# Mutations at the interface of an antibody Fv with a bacterial SpoVG family protein

## The starting design

The target was a bacterial SpoVG family protein, and the binder was an antibody Fv with heavy-chain and light-chain variable domains. All structures and outcomes described here come from computational prediction, and none has been checked by experiment.

Target sequence: MQDAPAPERVSLRVVAHDFAYVSVRLPGVSLSGIQAKRDGMGRVRLVFPVTTGRDGQEYPLMALQPGTLEAVTRAVTTAWAEASRPSQGVH

Starting design: VH: QVQLQQSGPELEKPGASVKISCKASGYNIADYFMNWVKQSHGKSLEWIGLIFSEIDFISYNQKFRGKATLTVDKSSSTAYMDLLSLTSEDSAVYFCARAGMSNFSFDYWGSGTPVTVSS VL: DIELTQSPAIMSASPGEKVTMTCSASSSNSDIHWYQQKSGTSPKRWIYDTSNLASGVPGRFSGSGSGNSYSLTISSVEAEDDATYYCQQNNNNTMTFGSGTKVEIK

Structure prediction before any mutation:
Amino acid sequence: MQDAPAPERVSLRVVAHDFAYVSVRLPGVSLSGIQAKRDGMGRVRLVFPVTTGRDGQEYPLMALQPGTLEAVTRAVTTAWAEASRPSQGVH
Amino acid sequence: QVQLQQSGPELEKPGASVKISCKASGYNIADYFMNWVKQSHGKSLEWIGLIFSEIDFISYNQKFRGKATLTVDKSSSTAYMDLLSLTSEDSAVYFCARAGMSNFSFDYWGSGTPVTVSS
Amino acid sequence: DIELTQSPAIMSASPGEKVTMTCSASSSNSDIHWYQQKSGTSPKRWIYDTSNLASGVPGRFSGSGSGNSYSLTISSVEAEDDATYYCQQNNNNTMTFGSGTKVEIK
């Protein structure tokens, strides 16, 4: 009940040691425009794209159910750590 | 259901070491950050460090570097913390706690392991 | 390195009263989590990301705040709320807990 299945695919475009763009493939849908921020301990927080309302407030354009958010965040955390390893070779 | 079952109370002499266990059930221990927390006499909680065994990543609170060593045995689904060179200041209750991946709150806590270092 | 300041350290309340406790961060804004701990037990996640109630937490609890100042409010306290409440902040290379607010229900 706690965890959703892993996403079918995550793709990262790492811009800095603490910032990347993320695309995610879920069953039946692909999401893009997600940002990932990583702290000094390798923990990742996803930031979803927003729109600005007439009140000047920002509203997310998308949201993930809690279980899916956990699964996607885990996949991004793992993928980013693998891409950062010194021994990351050509495969 | 997620459970974190910790080893029982420890009584040790100054200068000794102890190894505290935290057995995870109801999930894959490698899928989440495992944290360790110290609580002295019901006072404020101190974060000791974390381990994310999926990628063999460990980070320590600077205060506990050289005092604590964190490991995970994935085959037994058990996290361990070694406390070295014990002093009376190490007497406390020690908790393991799982952190949520998306918000880093500690969503499940172990039962706690009391450690008493007698003089 | 920098601890969260919780206030008050101890408070008493009668059933039905509204209580508010605060958690002041000294630096960088990030979401705050709250934990409830009853005597002799492990902490339980109570509120996460400033305002989200953990599963099973009664609706009389709420969390709010931003920047350096956060609060936990109980709209109408009940006897079972007798506990110590800790806040927690995540920083780039560490995490910090507050010293706790002990709520005594009379």
């Amino acid at each position: 009940m706690q965890d959703a299945p892993a996403p079918e695919r995550v793709s990262l475009r790492v811009v800095a040691h603490d910032f990347a763009y993320v695309s995610v493939r879920l069953p039946g849908v692909s999401l893009s425009g997600i940002q990932a921020k990583r702290d000094g301990m390798g923990r990742v927080r996803l930031v979803f794209p927003v729109t600005t309302g007439r009140d000047g407030q920002e509203y997310p354009l998308m949201a993930l159910q809690p279980g899916t958010l956990e699964a996607v965040t885990r996949a991004v955390t793992t993928a980013w750590a693998e891409a950062s390893r010194p021994s990351q070779g050509v495969h | 259901q997620v459970q974190l079952q910790q080893s029982g109370p420890e009584l040790e002499k100054p200068g000794a070491s102890v190894k505290i266990s935290c057995k995870a059930s109801g999930y894959n221990i490698a899928d989440y950050f495992m944290n360790w927390v110290k609580q002295s006499h019901g006072k404020s909680l101190e974060w000791i460090g974390l381990i994310f065994s999926e990628i063999d990543f460990i980070s320590y609170n600077q205060k506990f570097r050289g005092k604590a060593t964190l490991t995970v045995d994935k085959s037994s689904s058990t996290a361990y913390m070694d406390l070295l060179s014990l002093t009376s200041e190490d007497s406390a209750v020690y908790f393991c706690a799982r952190a949520g991946m998306s918000n880093f709150s500690f969503d499940y806590w172990g039962s706690g392991t009391p450690v008493t270092v007698s003089s | 390195d920098i601890e969260l300041t919780q206030s008050p350290a101890i408070m008493s309340a009668s059933p039905g009263e509204k209580v508010t406790m605060t958690c002041s961060a000294s630096s960088s804004n990030s979401d705050i989590h709250w934990y409830q701990q009853k005597s002799g037990t492990s902490p339980k996640r109570w509120i996460y990301d400033t305002s989200n109630l953990a599963s099973g937490v009664p609706g009389r609890f709420s969390g709010s705040g931003s920047g350096n100042s956060y609060s936990l409010t109980i709209s109408s306290v009940e006897a079972e709320d007798d506990a110590t409440y800790y806040c927690q902040q995540n920083n780039n290379n560490t995490m910090t807990f507050g010293s706790g607010t002990k709520v005594e229900i009379k």

Residues are numbered sequentially along each chain, without an antibody numbering scheme. Binder residues are labelled heavy-chain or light-chain, and all others belong to the target.

The starting design lay across a helix, contacted from L69 to A81, and a turn and strand running from D39 to R45. On the helix, heavy-chain D31 and Y32 hydrogen-bonded to R74, heavy-chain M101 and S102 hydrogen-bonded to E70, and heavy-chain F52 packed against T77. Heavy-chain F33 bridged T77 and R43, while heavy-chain F104 rested on R43 and V44.

At the turn, heavy-chain W47, L50, F57 and S59 surrounded M41. Light-chain N90, N91 and N92 supplied hydrogen bonds to R43 and G40, and light-chain D31 and D49 formed salt bridges with R45. Each trial was made on, and compared with, the best design up to that point, called the working design.

## The heavy chain at M41 and E70

In trial 1, heavy-chain F57W left predicted affinity about the same and was not kept. The phenylalanine in CDR-H2 had packed against M41. Tryptophan preserved that contact, reached G42 and A81, and added a hydrogen bond to the M41 backbone. The larger ring fitted, but its extra contacts brought no evident benefit.

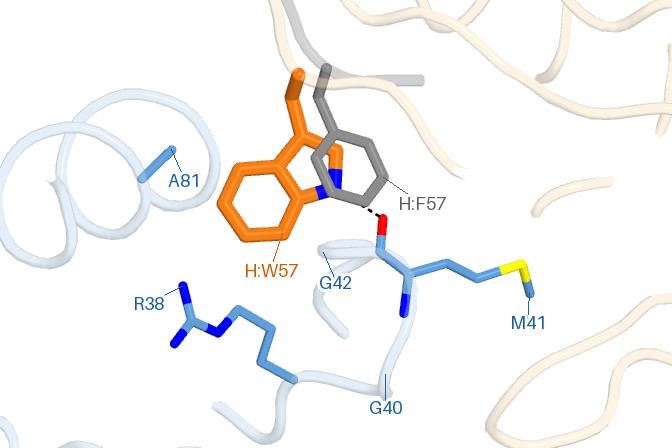
Heavy-chain F57W near target M41, G42 and A81, with the old side chain in gray, the new one in orange and target residues in blue. Throughout, dashed lines are the polar contacts of just the one model drawn; the text counts only contacts that most of the models share.

Trial 2 introduced heavy-chain S102T, which was predicted to be harmless but no improvement, so serine stayed. This CDR-H3 serine had packed against L69 and hydrogen-bonded to E70 through both side chain and backbone. Threonine packed against both residues but made a backbone hydrogen bond to R45 instead. Heavy-chain M101 lost its bond to E70 and its contact with T77, while heavy-chain Y32 gained a bond to E70, which may have compensated.

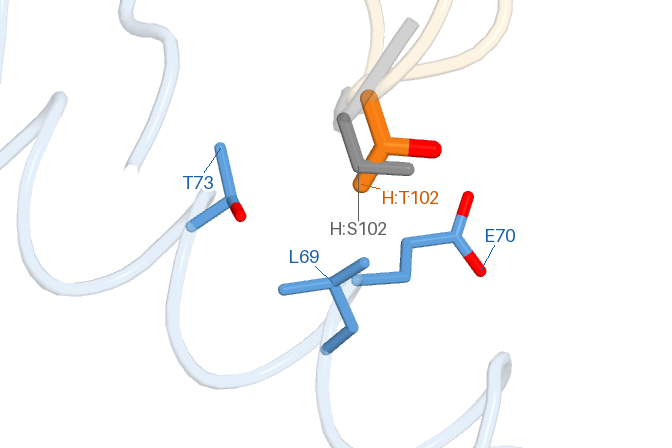
Heavy-chain S102T beside target L69, E70 and T73.

The heavy-chain pair S59R/S102Y, in trial 3, gave a poorer predicted binder and was discarded. Arginine kept the serine's packing against M41 and added a hydrogen bond to the G40 backbone. Tyrosine lay against L69, E70 and T73 but gave up the bonds to E70, and this time no neighbour replaced them. That loss may have mattered, as may adding positive charge against an arginine-rich site, but the two mutations were not separated.

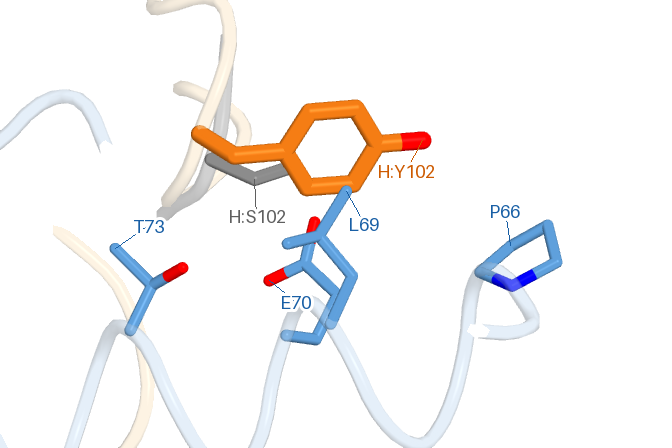
Heavy-chain S102Y with target P66, L69, E70 and T73.

## The strand from R43 to R45

With light-chain D31Y, in trial 4, predicted affinity rose, and the variant became the working design. The CDR-L1 aspartate had formed a salt bridge with R45, whereas tyrosine packed against that arginine, as aromatic rings often do. Light-chain D49 still supplied a countercharge.

Nearby, heavy-chain N103 gained a backbone hydrogen bond to R45, and light-chain N93 bonded to the G40 backbone. Light-chain N91 and N92 lost backbone bonds to R43 and G40, respectively, and heavy-chain S59 left M41. The gain may therefore have reflected this wider adjustment as much as the ring itself.

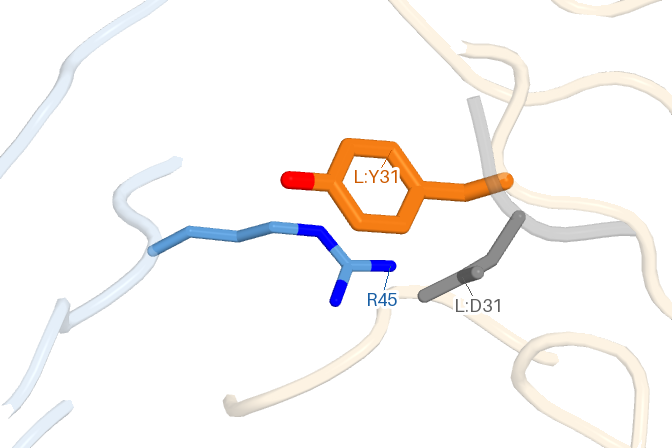
Light-chain D31Y next to target R45.

Trial 5 combined heavy-chain F104V with light-chain T94Y, and the variant was expected to be a much weaker binder. It was dropped. The CDR-H3 phenylalanine had covered R43, V44 and R45, whereas the shorter valine only grazed R43. Light-chain position 94 had little contact with M41 and R43 before or after the change.

The heavy-chain N103 bond and light-chain D49 salt bridge to R45 also disappeared, as did heavy-chain F33 packing against T77, although some new packing formed elsewhere. Loss of cover over the strand was a plausible cause, but a penalty from the bulky tyrosine could not be excluded.

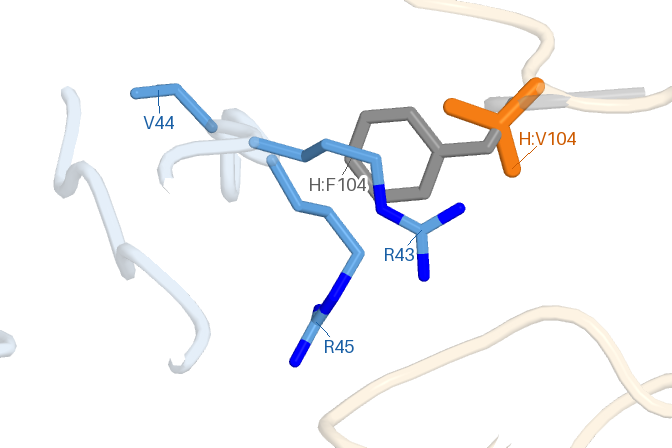
Heavy-chain F104V facing target R43, V44 and R45.

Light-chain T94S, in trial 6, performed about as well as the working design in silico and was not adopted. Like threonine, serine made only glancing contact with M41 and R43 from CDR-L3. Light-chain N90 switched from a side-chain to a backbone hydrogen bond with R43. The threonine methyl group appeared to contribute little.

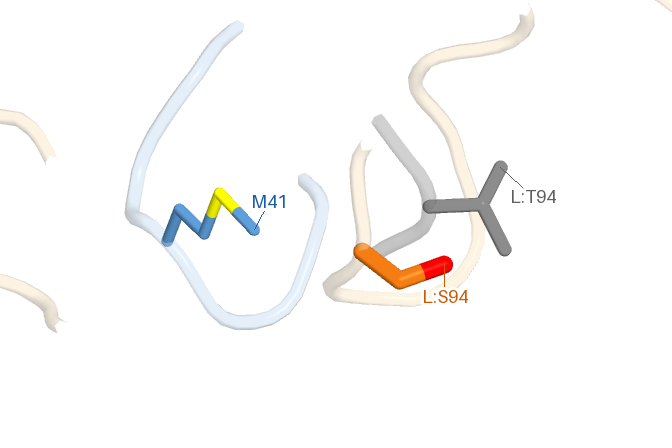
Light-chain T94S near target M41.

## CDR-H2 at M41 and T77

Heavy-chain F57Q, in trial 7, was predicted to be helpful and joined light-chain D31Y in the working design. Glutamine packed against M41 as phenylalanine had, and heavy-chain S59 regained its contact with that residue. Light-chain N90 made the same switch as in trial 6, where it had brought no gain. These small differences did not clearly explain the improvement, although a flexible polar side chain may suit the edge of the M41 patch better than either ring.

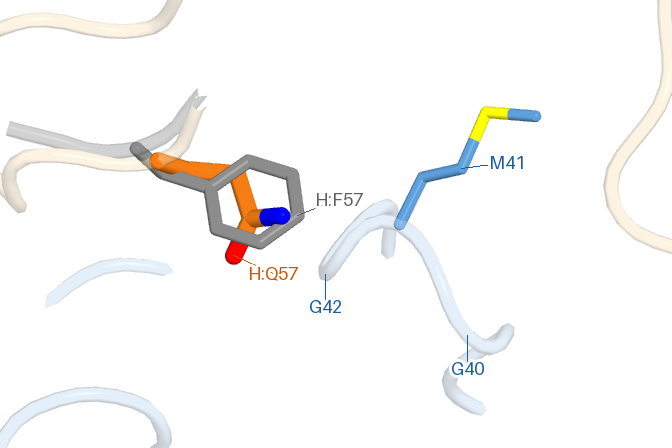
Heavy-chain F57Q alongside target G40, M41 and G42.

In trial 8, heavy-chain F52N made little difference to predicted affinity and was set aside. The ring had packed against T77, which asparagine scarcely reached. Heavy-chain Q57 and M101 lost packing against M41 and T77, respectively, and heavy-chain N103 lost its bond to R45, while heavy-chain S102 gained contact with T73. The contacts did not explain why these losses were tolerated, but the ring seemed dispensable.

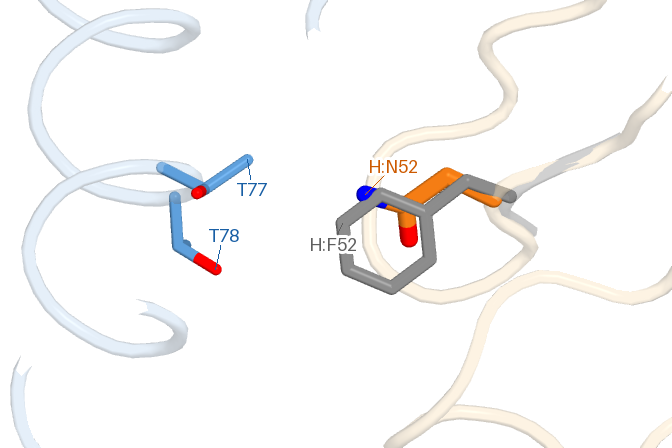
Heavy-chain F52N opposite target T77 and T78.

## CDR-H3 between helix and strand

Trial 9 made the heavy-chain mutations M101F/F104G, and predicted affinity fell sharply, leaving the working design unchanged. Phenylalanine at position 101 retained the methionine's backbone bond to E70 and its packing against R74 and T77, and also reached T73. Glycine at position 104 lost the packing against R43 and V44 and held no stable target contact. Removing that ring probably left a gap and loosened the loop, an inference consistent with trial 5, though neither trial changed this position alone.

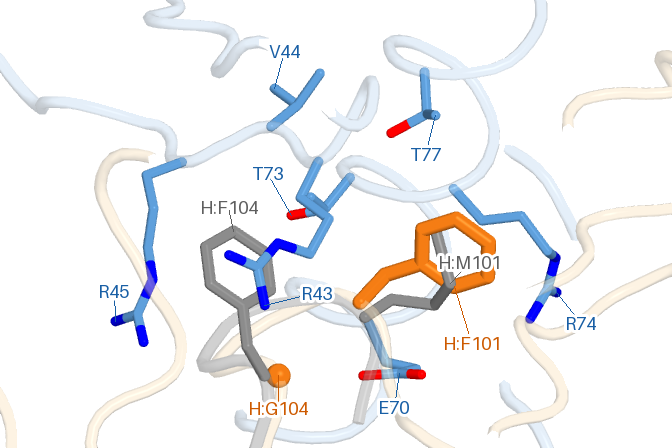
Heavy-chain M101F/F104G with target R43, V44, R45, E70, T73, R74 and T77.

The heavy-chain pair G100T/F104H, in trial 10, outperformed the working design in silico, and both mutations were carried forward. Position 100 had only marginal contact with E70, whether glycine or threonine. Histidine kept a ring against R43 and replaced the packing on V44 with a hydrogen bond to its backbone, while light-chain N90 lost its backbone bond to R43.

A ring that can also hydrogen-bond may suit a strand with an accessible backbone. Threonine may also have restricted the loop's flexibility, so neither mutation could be credited alone.

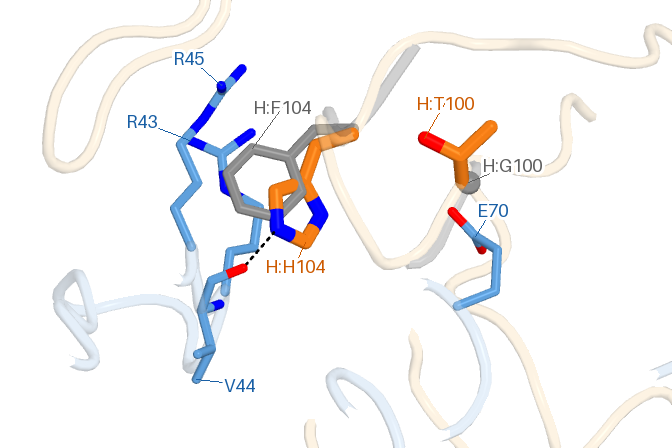
Heavy-chain G100T/F104H with target R43, V44, R45 and E70.

Heavy-chain M101F with light-chain T94S, in trial 11, was neither a better nor a poorer predicted binder and was not retained. Phenylalanine kept the methionine's contacts along the helix and added packing against E70. Serine preserved the backbone bond to R43 that light-chain T94 now made.

Heavy-chain E54 and D56 gained salt bridges with R74 and R85, respectively, while heavy-chain Y32 left R74 and heavy-chain F52 left T77. The tolerance of M101F here pointed to F104G as the likelier cause of the loss in trial 9, although the backgrounds differed.

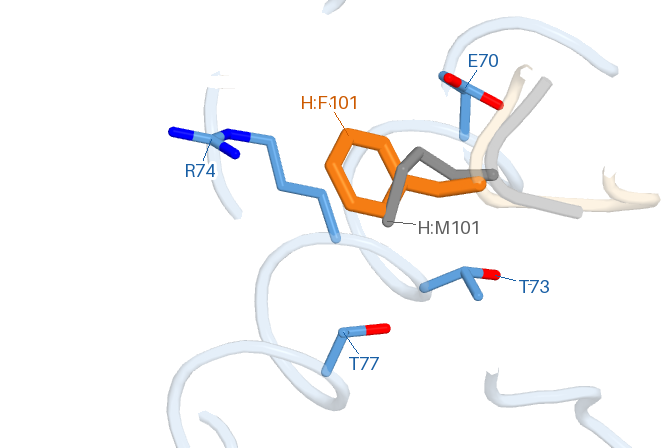
Heavy-chain M101F against target E70, T73, R74 and T77.

## The light-chain loops at R43 and R45

Trial 12 tested light-chain N91G, which was predicted to be harmless but offered no gain, and asparagine stayed. By this stage the CDR-L3 residue only brushed R43, and glycine did the same. Its side chain apparently did little at the interface.

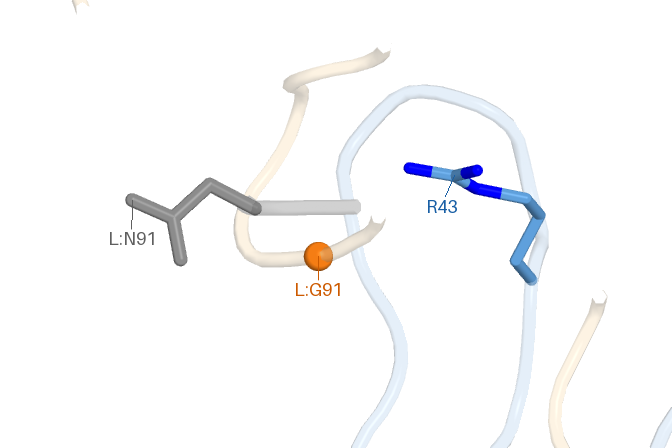
Light-chain N91G near target R43.

In trial 13, light-chain Y31D restored the starting residue with essentially no change in predicted affinity, so tyrosine was kept. Tyrosine had packed against R45, and aspartate now both packed against it and formed a salt bridge. The advantage seen in trial 4 thus seemed to depend on context: with the heavy-chain mutations in place, either a ring or a carboxylate served.

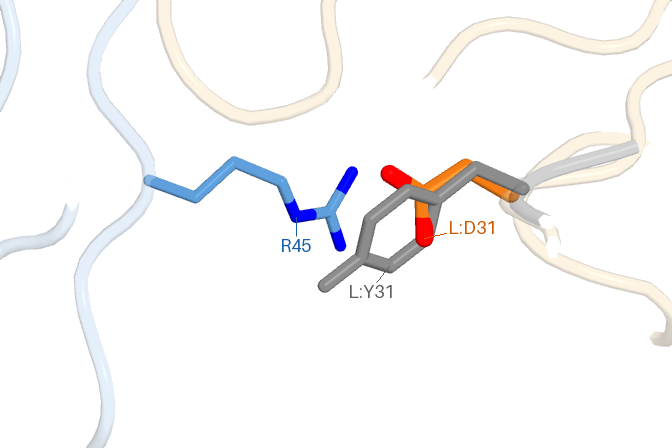
Light-chain Y31D beside target R45.

## CDR-H1 and its neighbours at R74, T77 and R43

The heavy-chain pair D31W/F52S, in trial 14, roughly matched the working design in silico and was not taken further. Tryptophan packed against R74 but lacked the aspartate's backbone bond to it, and heavy-chain Y32 also lost hold of R74. Serine gave up the phenylalanine's contact with T77. Possibly in compensation, heavy-chain E54 and I55 packed against T78 and T77, respectively, and heavy-chain D56 formed a salt bridge with R85.

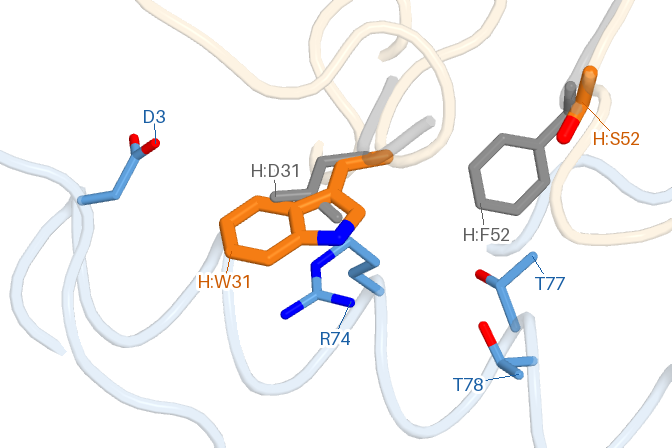
Heavy-chain D31W/F52S with target D3, R74, T77 and T78.

With heavy-chain F33Y, in trial 15, predicted affinity held steady, and phenylalanine was retained. The original ring had touched both R43 and T77, whereas tyrosine packed only against R43. Heavy-chain Q57 and light-chain N93 gained bonds to the M41 backbone, while light-chain T94 lost its bond to R43 and heavy-chain Y32 its packing against R74. The added hydroxyl appeared to be accommodated through offsetting changes.

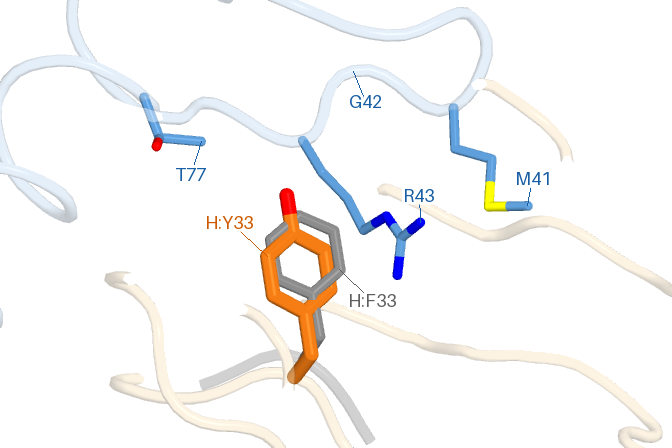
Heavy-chain F33Y among target M41, G42, R43 and T77.

Heavy-chain F33R, in trial 16, was predicted to be very harmful and was rejected. Phenylalanine had lain between R43 and T77, but the arginine variant could not be placed reliably on the target, so its contacts were unknown. Replacing a neutral ring with a positive charge beside R43 may have introduced repulsion as well as poorer packing.

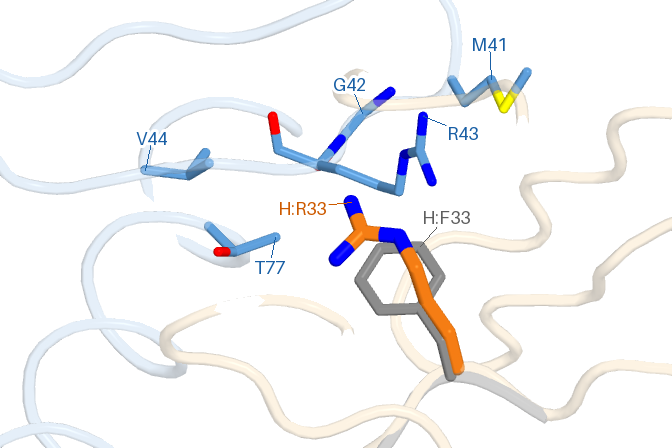
Heavy-chain F33R, laid onto the working design's pose, with target M41, G42, R43, V44 and T77.

## The overall best design

The best design was that of trial 10, carrying heavy-chain F57Q/G100T/F104H and light-chain D31Y. It was expected to be a much stronger binder than the starting design, and its interface was predicted with confidence.

Final design: VH: QVQLQQSGPELEKPGASVKISCKASGYNIADYFMNWVKQSHGKSLEWIGLIFSEIDQISYNQKFRGKATLTVDKSSSTAYMDLLSLTSEDSAVYFCARATMSNHSFDYWGSGTPVTVSS VL: DIELTQSPAIMSASPGEKVTMTCSASSSNSYIHWYQQKSGTSPKRWIYDTSNLASGVPGRFSGSGSGNSYSLTISSVEAEDDATYYCQQNNNNTMTFGSGTKVEIK

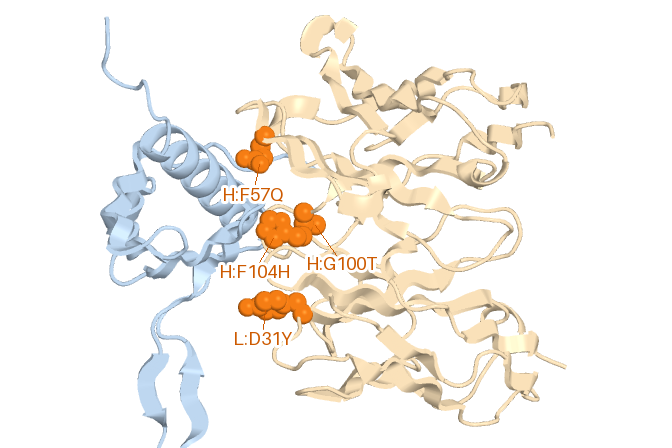
The whole final complex, with the target in pale blue, the binder in pale orange and side chains that differ from the start as orange spheres.

## What the target wants from a binder

The predictions favored neutral rings against R43, with phenylalanine or tyrosine at heavy-chain position 33 and a ring at heavy-chain position 104. The best option there was histidine, bonded to the V44 backbone and tested only alongside heavy-chain T100. R45 was served by light-chain D49 together with tyrosine or, in the later background, aspartate at light-chain position 31.

Along the helix, the predictions supported methionine or phenylalanine at heavy-chain position 101 and a small hydroxyl-bearing residue at position 102, with a hydrogen bond to E70 maintained. Around M41, they favored glutamine at heavy-chain position 57 beside the hydrophobic heavy-chain W47 and L50. Heavy-chain positions 31 and 52 and light-chain position 91 tolerated the changes tried, and light-chain position 94 accepted serine.

The predictions argued most directly against arginine at heavy-chain position 33. Paired mutations also argued against small side chains at heavy-chain position 104, and left heavy-chain S59R and S102Y and light-chain T94Y in doubt. Extra contacts alone did not reliably raise predicted affinity.